A lone tryptophan marks this site, set in a short helix with aspartates to either side. It belongs to the target, an Lrp/AsnC ligand binding domain-containing protein from the Terrabacteria group. The binder is a nanobody, numbered sequentially along its chain rather than by an antibody convention.

Target: PRRPVFHDASRAQHLLAEESVPGGGIEAFVDVRLRPAEDSDDFLAWSSTDTTIDDAVHVTGPYDYLLHIRVCDTADLDRLLRRLKTSAEAAQTQTRIALRSR

Starting nanobody: QVQLQESGGGSVQPGGSLTLSCAASGYIDDGTYMGWFRQAPGKENEGVAAISTSGSSITYADSVKGRFTISRDNAKDTVYLRMNSLKPEDTAIYYCASIDFRSYSFRKQYYWGQGTQVTVSS

Modelled complex:
């Protein structure tokens, strides 16, 4: 493929259930502003354990991170947003649901 | 590519302790996190703990805070999960993972071990 190291063949076979979810879930982008005392590295450590978060990118502007997320439905989205505020200590989030044309 | 080998699983009684080890071979850079995930029968995979390459940033799932400790020994490229005060609910296959946010692929990438069974029962 054109992107190096894009292959994830080392994933355990029993965890492939996450990859078997068809494209029928919710894809969204979430801006996150951390509380001033929250360490960016701590936020990324937290993000690494949440399997609904596809990517976390440090960004310029009024927010600290832009998350790319995939969840099964609106209940899953709600649970993720709650975890961001309670467990990851986000001060503010702004969610935009992706409306991909394919 | 990174390869991961877990060890240290087994059976213990409630209240007991186990320490899991995850030996990594291959390249691990500063943008990588190492962590533990678990999957109980009939349940979804859940993150348990993760640690940055430097060891300075650590996270735990709420269900294990205060009972589990993650640490790493970079000289041996090994990550440990010390599990104390084990409960039957901790019974699962535990997987070590390497998690990379800096792959330039729009996705964080997981590299998984094969898993080690932890059973907590009388």
């Amino acid at each position: 493929p054109r992107r190096p190291v894009f292959h994830d063949a080392s994933r355990a076979q029993h965890l492939l259930a996450e990859e078997s979810v068809p494209g029928g879930g919710i894809e969204a982008f979430v801006d996150v502003r951390l509380r001033p005392a929250e360490d960016s590295d701590d936020f990324l450590a937290w993000s690494s354990t949440d399997t609904t978060i596809d990517d976390a990118v440090h960004v310029t502007g009024p927010y600290d991170y832009l998350l790319h997320i995939r969840v099964c439905d609106t209940a899953d989205l709600d649970r993720l947003l709650r975890r961001l505020k309670t467990s990851a200590e986000a001060a503010q989030t702004q969610t935009r649901i992706a409306l991909r044309s394919r | 590519q990174v390869q991961l080998q877990e060890s240290g699983g087994g059976s213990v009684q409630p209240g007991g302790s186990l320490t899991l080890s995850c030996a990594a071979s291959g390249y691990i850079d500063d943008g990588t996190y190492m962590g533990w995930f678990r999957q109980a029968p009939g349940k979804e995979n859940e993150g348990v703990a993760a640690i940055s390459t430097s060891g300075s940033s650590i996270t735990y799932a709420d269900s294990v805070k205060g009972r589990f400790t993650i640490s790493r020994d970079n000289a041996k490229d090994t990550v440990y999960l010390r599990m104390n005060s084990l409960k039957p609910e901790d019974t699962a296959i535990y997987y070590c993972a390497s998690i990379d946010f800096r792959s330039y692929s729009f996705r964080k990438q997981y590299y998984w071990g094969q898993g080690t069974q932890v059973t907590v029962s009388s």

All structures and binding effects here are computed, and only experiment could confirm them. Every substitution is made in the nanobody, and each mutant is compared with the parent, the best design up to that point.

## S57N/I58N/Y110E

In CDR2, S57 rests against target D41 and D42 and hydrogen-bonds to the latter, which I58 grazes. Y110 in CDR3 brushes target S48, D50 and T51. Predicted affinity falls sharply, and the mutant has no reliable placement. A glutamate near target D50 may be repelled, but any of the substitutions could be responsible.

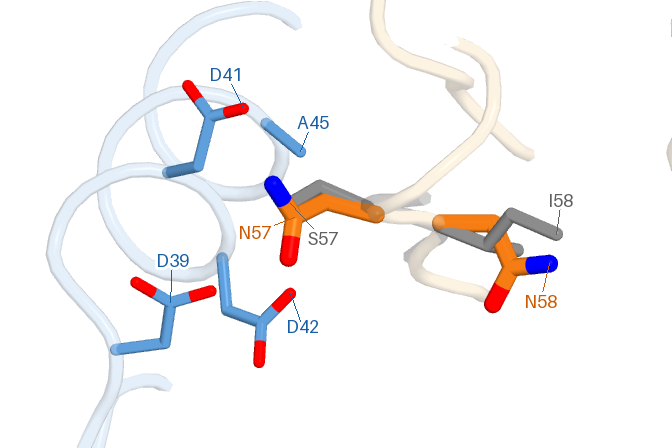
S57N and I58N on the parent's pose near target D41 and D42, with old side chains gray, new ones orange and target residues blue. The close-ups each come from a single predicted structure, whose polar contacts are dashed; only those that persist from model to model count as bonds in the text.

## K108L

K108 in CDR3 hydrogen-bonds to the backbone of target S47, D50 and I53, and pairs its own backbone with target D54. With leucine there, the predicted hold loosens greatly, and no trustworthy complex forms. The lysine's ammonium group probably gathers backbone carbonyls where the target helix ends, something a hydrocarbon side chain cannot do.

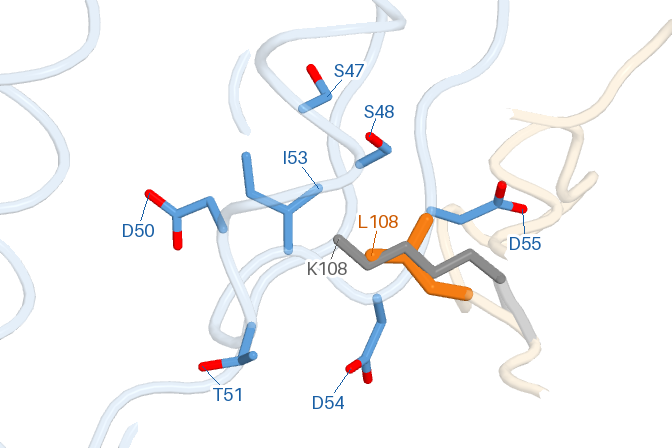
K108L on the parent's pose, beside target S47, D50, I53 and D54.

## Y33L/T59L

Y33 in CDR1 lies across target L44, A45 and S48 and hydrogen-bonds to D41, while T59 in CDR2 meets target A45 and the tryptophan, W46. As a result of the two substitutions, much predicted affinity is lost. The binding mode becomes uncertain. Leucine may replace a flat ring poorly, or crowd the space that threonine fills.

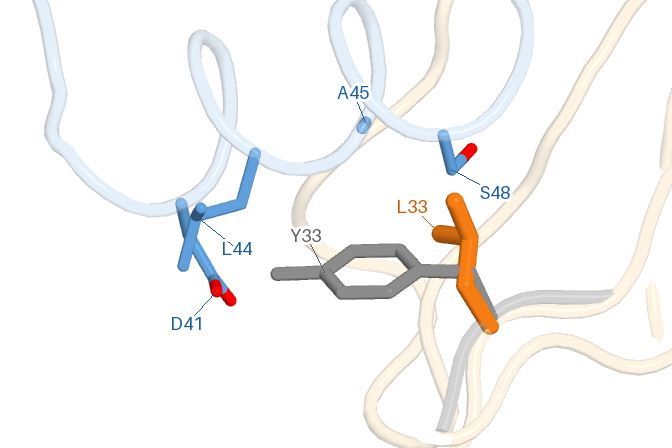
Y33L on the parent's pose, facing target D41, L44, A45 and S48.

## Y33F/Y110V

Y33 offers the target helix both a ring and a hydroxyl, whereas Y110 only skims target S48, D50 and T51. The computed effect on binding is positive, and this mutant becomes the parent.

F33 keeps the contacts with target L44, A45 and S48 without the bond to D41, and V110 makes no lasting contact. The pose adjusts, and K108 gains a hydrogen bond to the backbone of target S48. The hydroxyl appears dispensable, although the gain may come from either substitution.

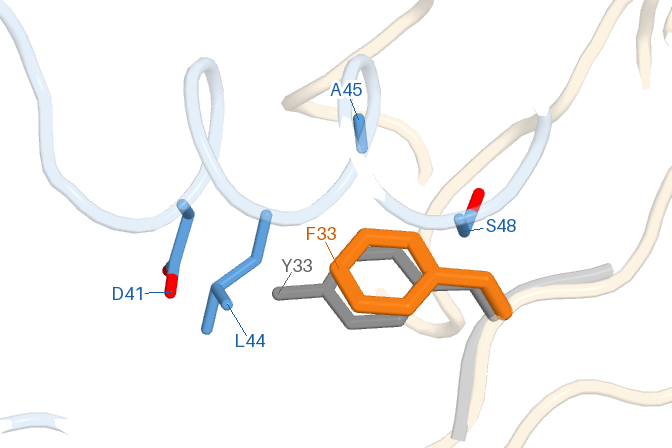
Y33F beside target D41, L44, A45 and S48.

## F101K/F106N

In CDR3, F101 nestles among target L44, S47, S48, D55 and A56, and F106 lightly touches target D55 and H68. Predicted affinity is severely compromised, with no dependable pose. Losing F101 is the likelier cause, since a flexible, charged chain is a poor substitute for a ring between helix and strand.

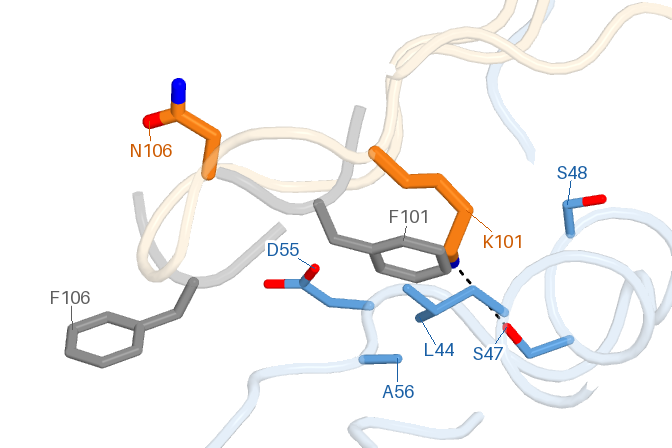
F101K and F106N near target L44, S47, S48, D55 and A56.

## F33I/I99V

F33 covers target L44, A45 and S48, and I99 in CDR3 also presses on S48. This mutant is predicted to bind far worse, and its position is unresolved. Both side chains shrink, which may leave the helix face poorly covered.

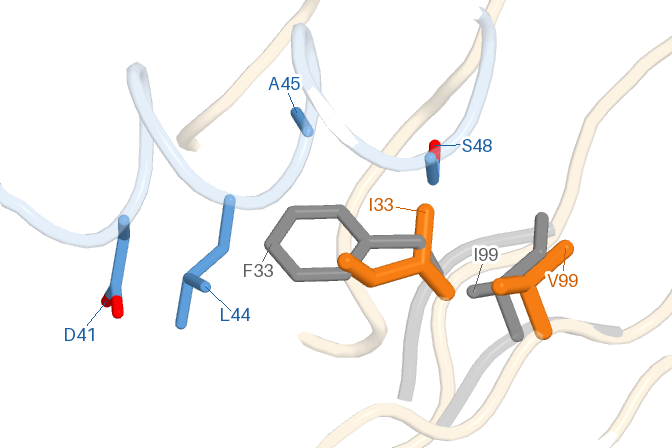
F33I and I99V by target L44, A45 and S48.

## F33P/I99T/F101V

F33, I99 and F101 converge on target S48, and both rings reach target L44. Computed affinity drops steeply, leaving no credible complex. Much of the nonpolar contact surface is removed at once, and proline may also distort the binder's backbone.

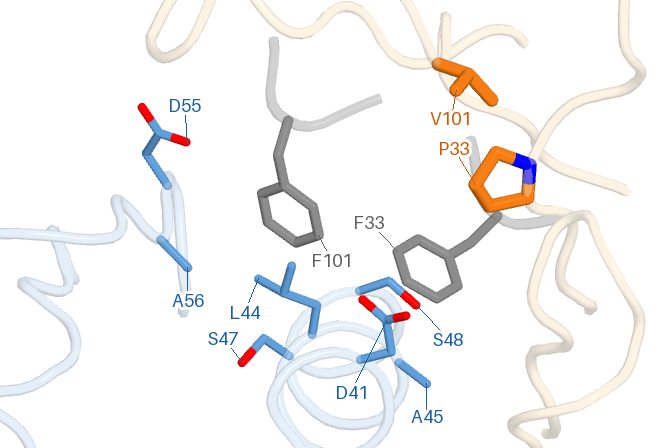
F33P and F101V on the parent's pose, around target L44, S48 and A56.

## D100T/Y104G/F106G

Within CDR3, D100 and Y104 have no persistent contact, and F106 only grazes target D55 and H68. With these substitutions present, the hold is expected to tighten, and all three pass into the new parent.

T100 and G104 remain off the target, and G106 brushes D55. The binder moves, and K108 loses its bond to the backbone of target S47. The contacts do not explain the gain, though glycines might let the loop settle with less strain.

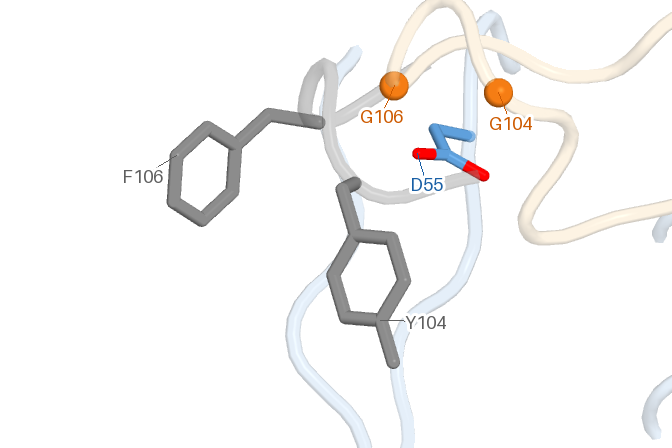
Y104G and F106G, with target D55.

## F33Y/G104Y/V110R

F33 sits on the target helix, G104 is clear of the target, and V110 skims target H7. Predicted affinity is neither gained nor lost, so the parent stays.

In a shifted pose, Y33 and the binder's S52 and S57 hydrogen-bond to target D41, and T59 reaches target T49. Y104 makes no stable contact. R110 bonds to the backbone of target I53 and D54, while K108 loses its bonds to those residues and to D50. The new bonds seem merely to replace the old.

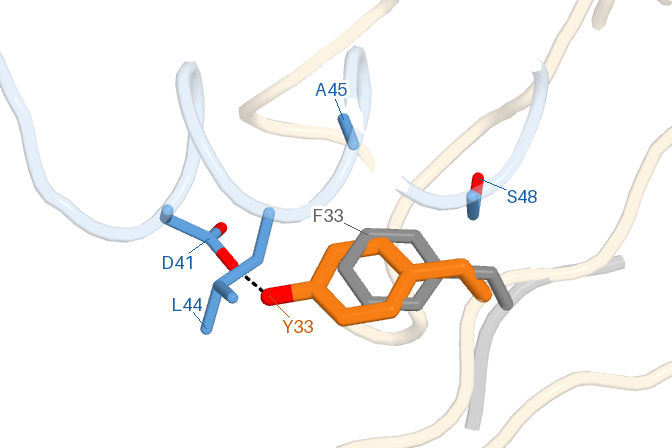
F33Y facing target D41, L44, A45 and S48.

## S57Y/Y111R

S57 fits against target D41 and D42, bonding to both the side chain and backbone of D42. Y111 in CDR3 has no regular contact. The modelled effect on binding is negative.

Y57 reaches a hydrogen bond with target D39 but gives up those to D42, and R111 stays unengaged. The pose changes, restoring the K108 bond to target S47. Serine's close fit may be worth more than tyrosine's reach, though Y111R could contribute.

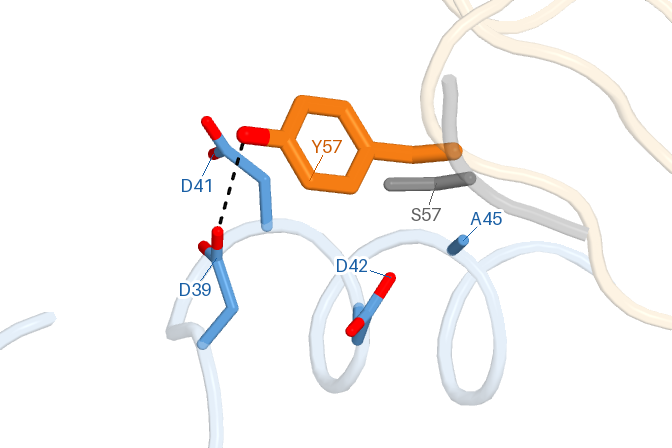
S57Y beside target D39, D41 and D42.

## D30E

D30 in CDR1 makes no sustained contact. Predicted affinity is essentially unaltered, and the parent is kept. E30 is equally detached, as suits a conservative change away from the interface, although the pose moves and K108 bonds to target S47.

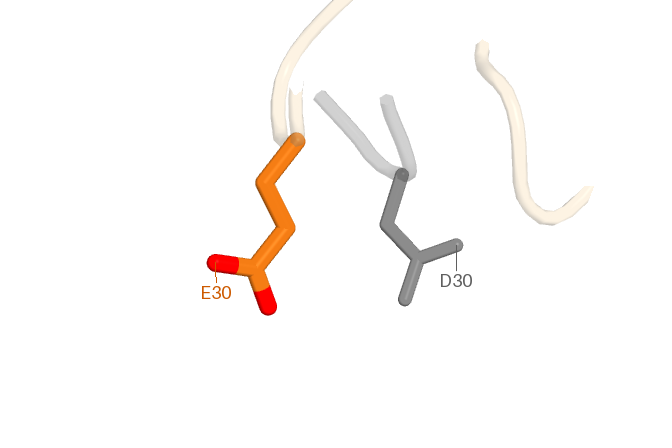
D30E, with no target residue near enough to show.

## F33V/S105D

F33 spans target L44, A45 and S48, while S105 in CDR3 has no lasting contact. The mutant is predicted to bind much worse.

V33 retains target A45 and S48 but no longer reaches L44, and D105 brushes target D55 and V57. G106 gains a backbone bond with target A56 in the altered pose. Lost cover on L44, repulsion from D55, or both may outweigh it.

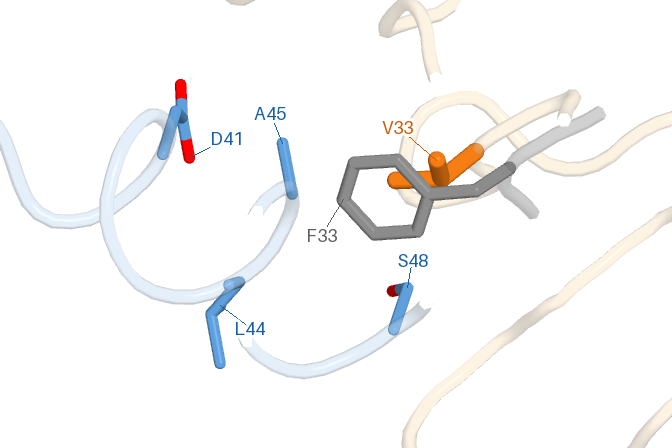
F33V opposite target L44, A45 and S48.

## R102D

R102 in CDR3 holds no steady contact with the target. Computed affinity rises, and the mutant takes over as parent.

D102 is no more engaged, but the binder repositions. G106 pairs its backbone with target A56, and K108 bonds to target S47 and leans on S48, while F101 leaves target D55. The benefit belongs to this substitution and is probably indirect, through the loop's shape. Simple charge matching would not suggest an aspartate for so acidic a site.

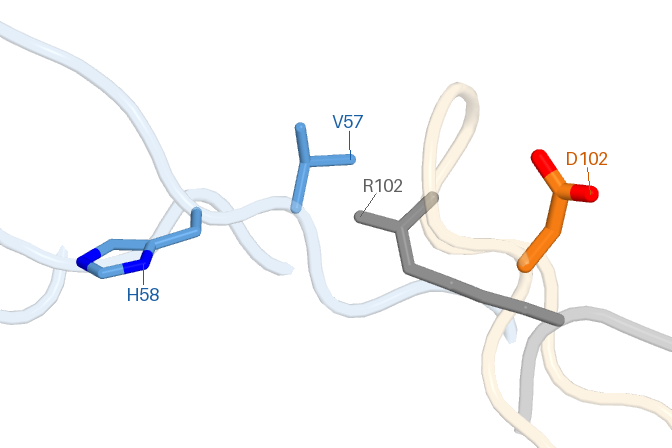
R102D near target V57 and H58.

## D30E/Q109T

Neither D30 nor Q109, in CDR3, keeps a target contact. With both replaced, the predicted hold stays about the same, and the parent stands. E30 remains free and T109 grazes target Q13. As the pose shifts, Y111 meets target D8 and K108 stops resting on target I53, changes that may offset each other.

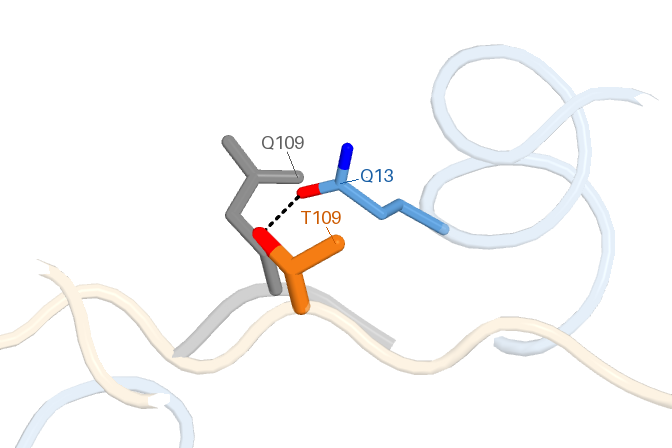
Q109T with target Q13.

## F33Y/S105G

F33 lies on target L44, A45 and S48, and S105 now skims target D55 and V57. The pair costs a great deal of predicted affinity, and no convincing pose emerges. Tyrosine is accommodated at 33 in earlier designs, so a third glycine in positions 104 to 106 may make the loop too flexible. Tyrosine could also suit this parent less.

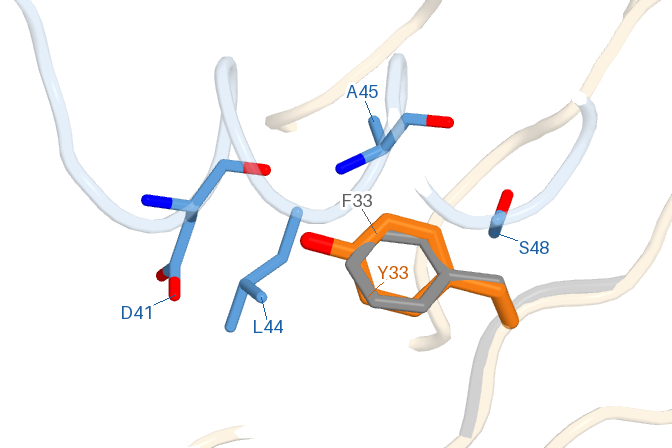
F33Y on the parent's pose, against target D41, L44, A45 and S48.

## Y27A/S103G

Y27 in CDR1 and S103 in CDR3 both lack stable contacts. The computed effect is neutral, and neither substitution is kept. Despite some movement of the binder, the smaller residues are also disengaged, suggesting that these side chains contribute little.

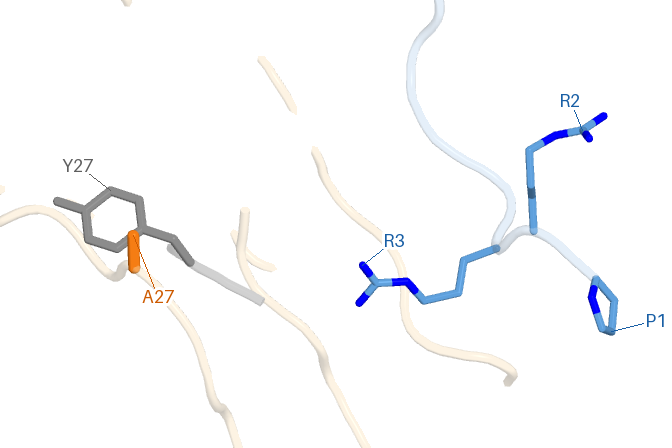
Y27A near target P1, R2 and R3.

## S57D/T59L/S105N

S57 bonds to target D42, T59 rests on target A45 and W46, and S105 brushes target D55 and V57. Predicted affinity is badly compromised, and the binder cannot be placed with confidence. An aspartate facing target D41 and D42 is likely repelled. T59L also features in an earlier large loss, but is never tested alone.

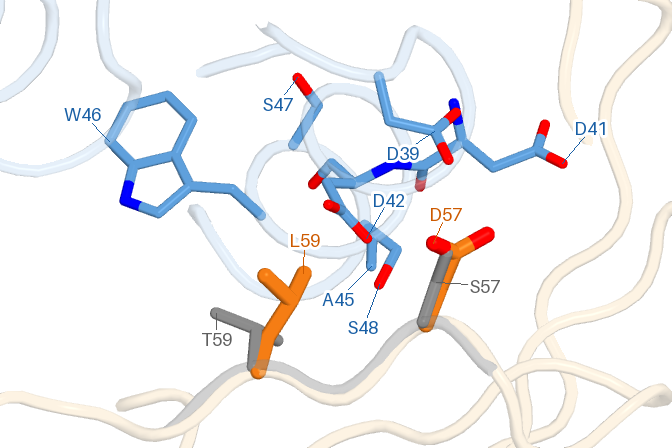
S57D and T59L on the parent's pose, near target D41, D42, A45 and W46.

## S105T

S105 lies lightly against target D55 and V57. The mutant is predicted to bind no differently, so serine stays. T105 makes the same glancing contacts in a shifted pose, implying room for a methyl group but no reward for it.

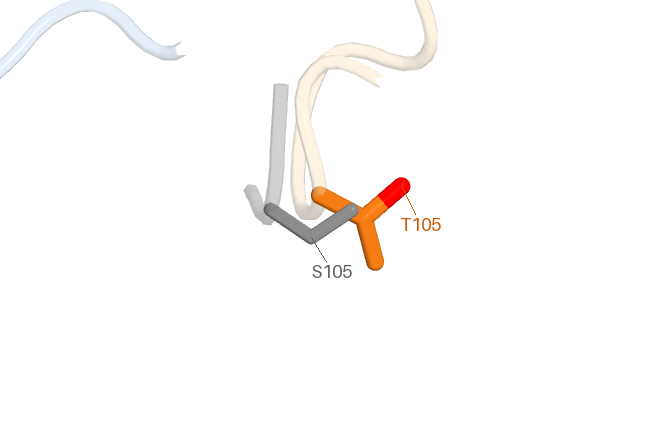
S105T, with no target residue close enough to draw.

## Q109T

Q109 has no enduring target contact. Computed affinity is flat, and the parent is retained. T109 also stays clear, while movement brings the binder's N45 against target F6 and eases K108 off target I53. This position appears peripheral.

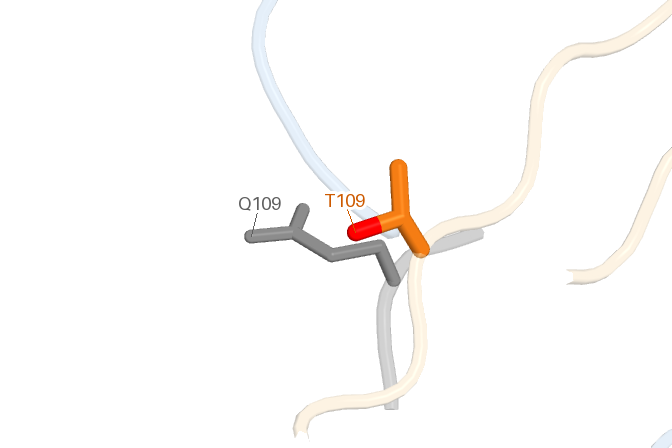
Q109T, with no target residue within drawing range.

## What the target asks of a binder

The best design carries Y33F/D100T/R102D/Y104G/F106G/Y110V. It is predicted to bind far better than the starting nanobody, with moderate confidence in its modelled interface.

Final nanobody: QVQLQESGGGSVQPGGSLTLSCAASGYIDDGTFMGWFRQAPGKENEGVAAISTSGSSITYADSVKGRFTISRDNAKDTVYLRMNSLKPEDTAIYYCASITFDSGSGRKQVYWGQGTQVTVSS

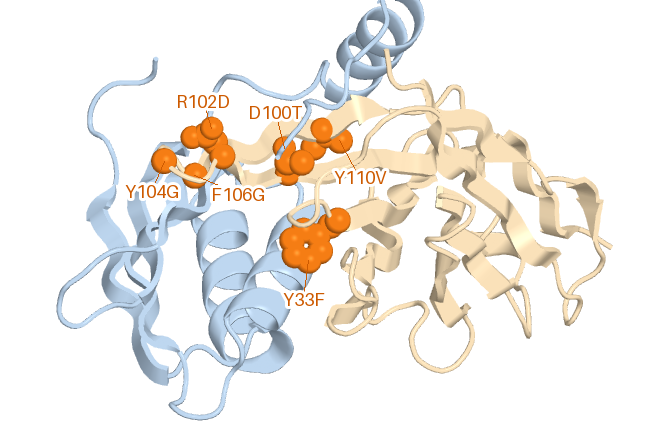
The final complex, with the target pale blue, the binder pale orange and the side chains changed from the start as orange spheres.

The predictions favor nonpolar cover for the target helix at L44, A45 and S48, supplied by aromatic rings at binder positions 33 and 101 and isoleucine at 99. They also favor lysine at 108, whose bonds to the target backbone from S47 to D54 have the clearest support from a single substitution. Small hydroxyl residues suit CDR2, with S57 at target D42 and T59 at target A45 and W46. Framework F37 completes the surface at target T49 and T51.

The predicted gains come largely with changes at the margins. Aspartate at 102 helps without a steady contact of its own, and the best design has a lighter CDR3 in which G106 pairs with the backbone of target A56.

The predictions argue against leucine at 108. With less certainty, because these changes come in combinations, they disfavor nonaromatic residues at 33 and 101, larger side chains at 57 and 59, and acids facing the target's aspartates. An added hydrogen bond is no assurance of better predicted binding, especially when it displaces one already there.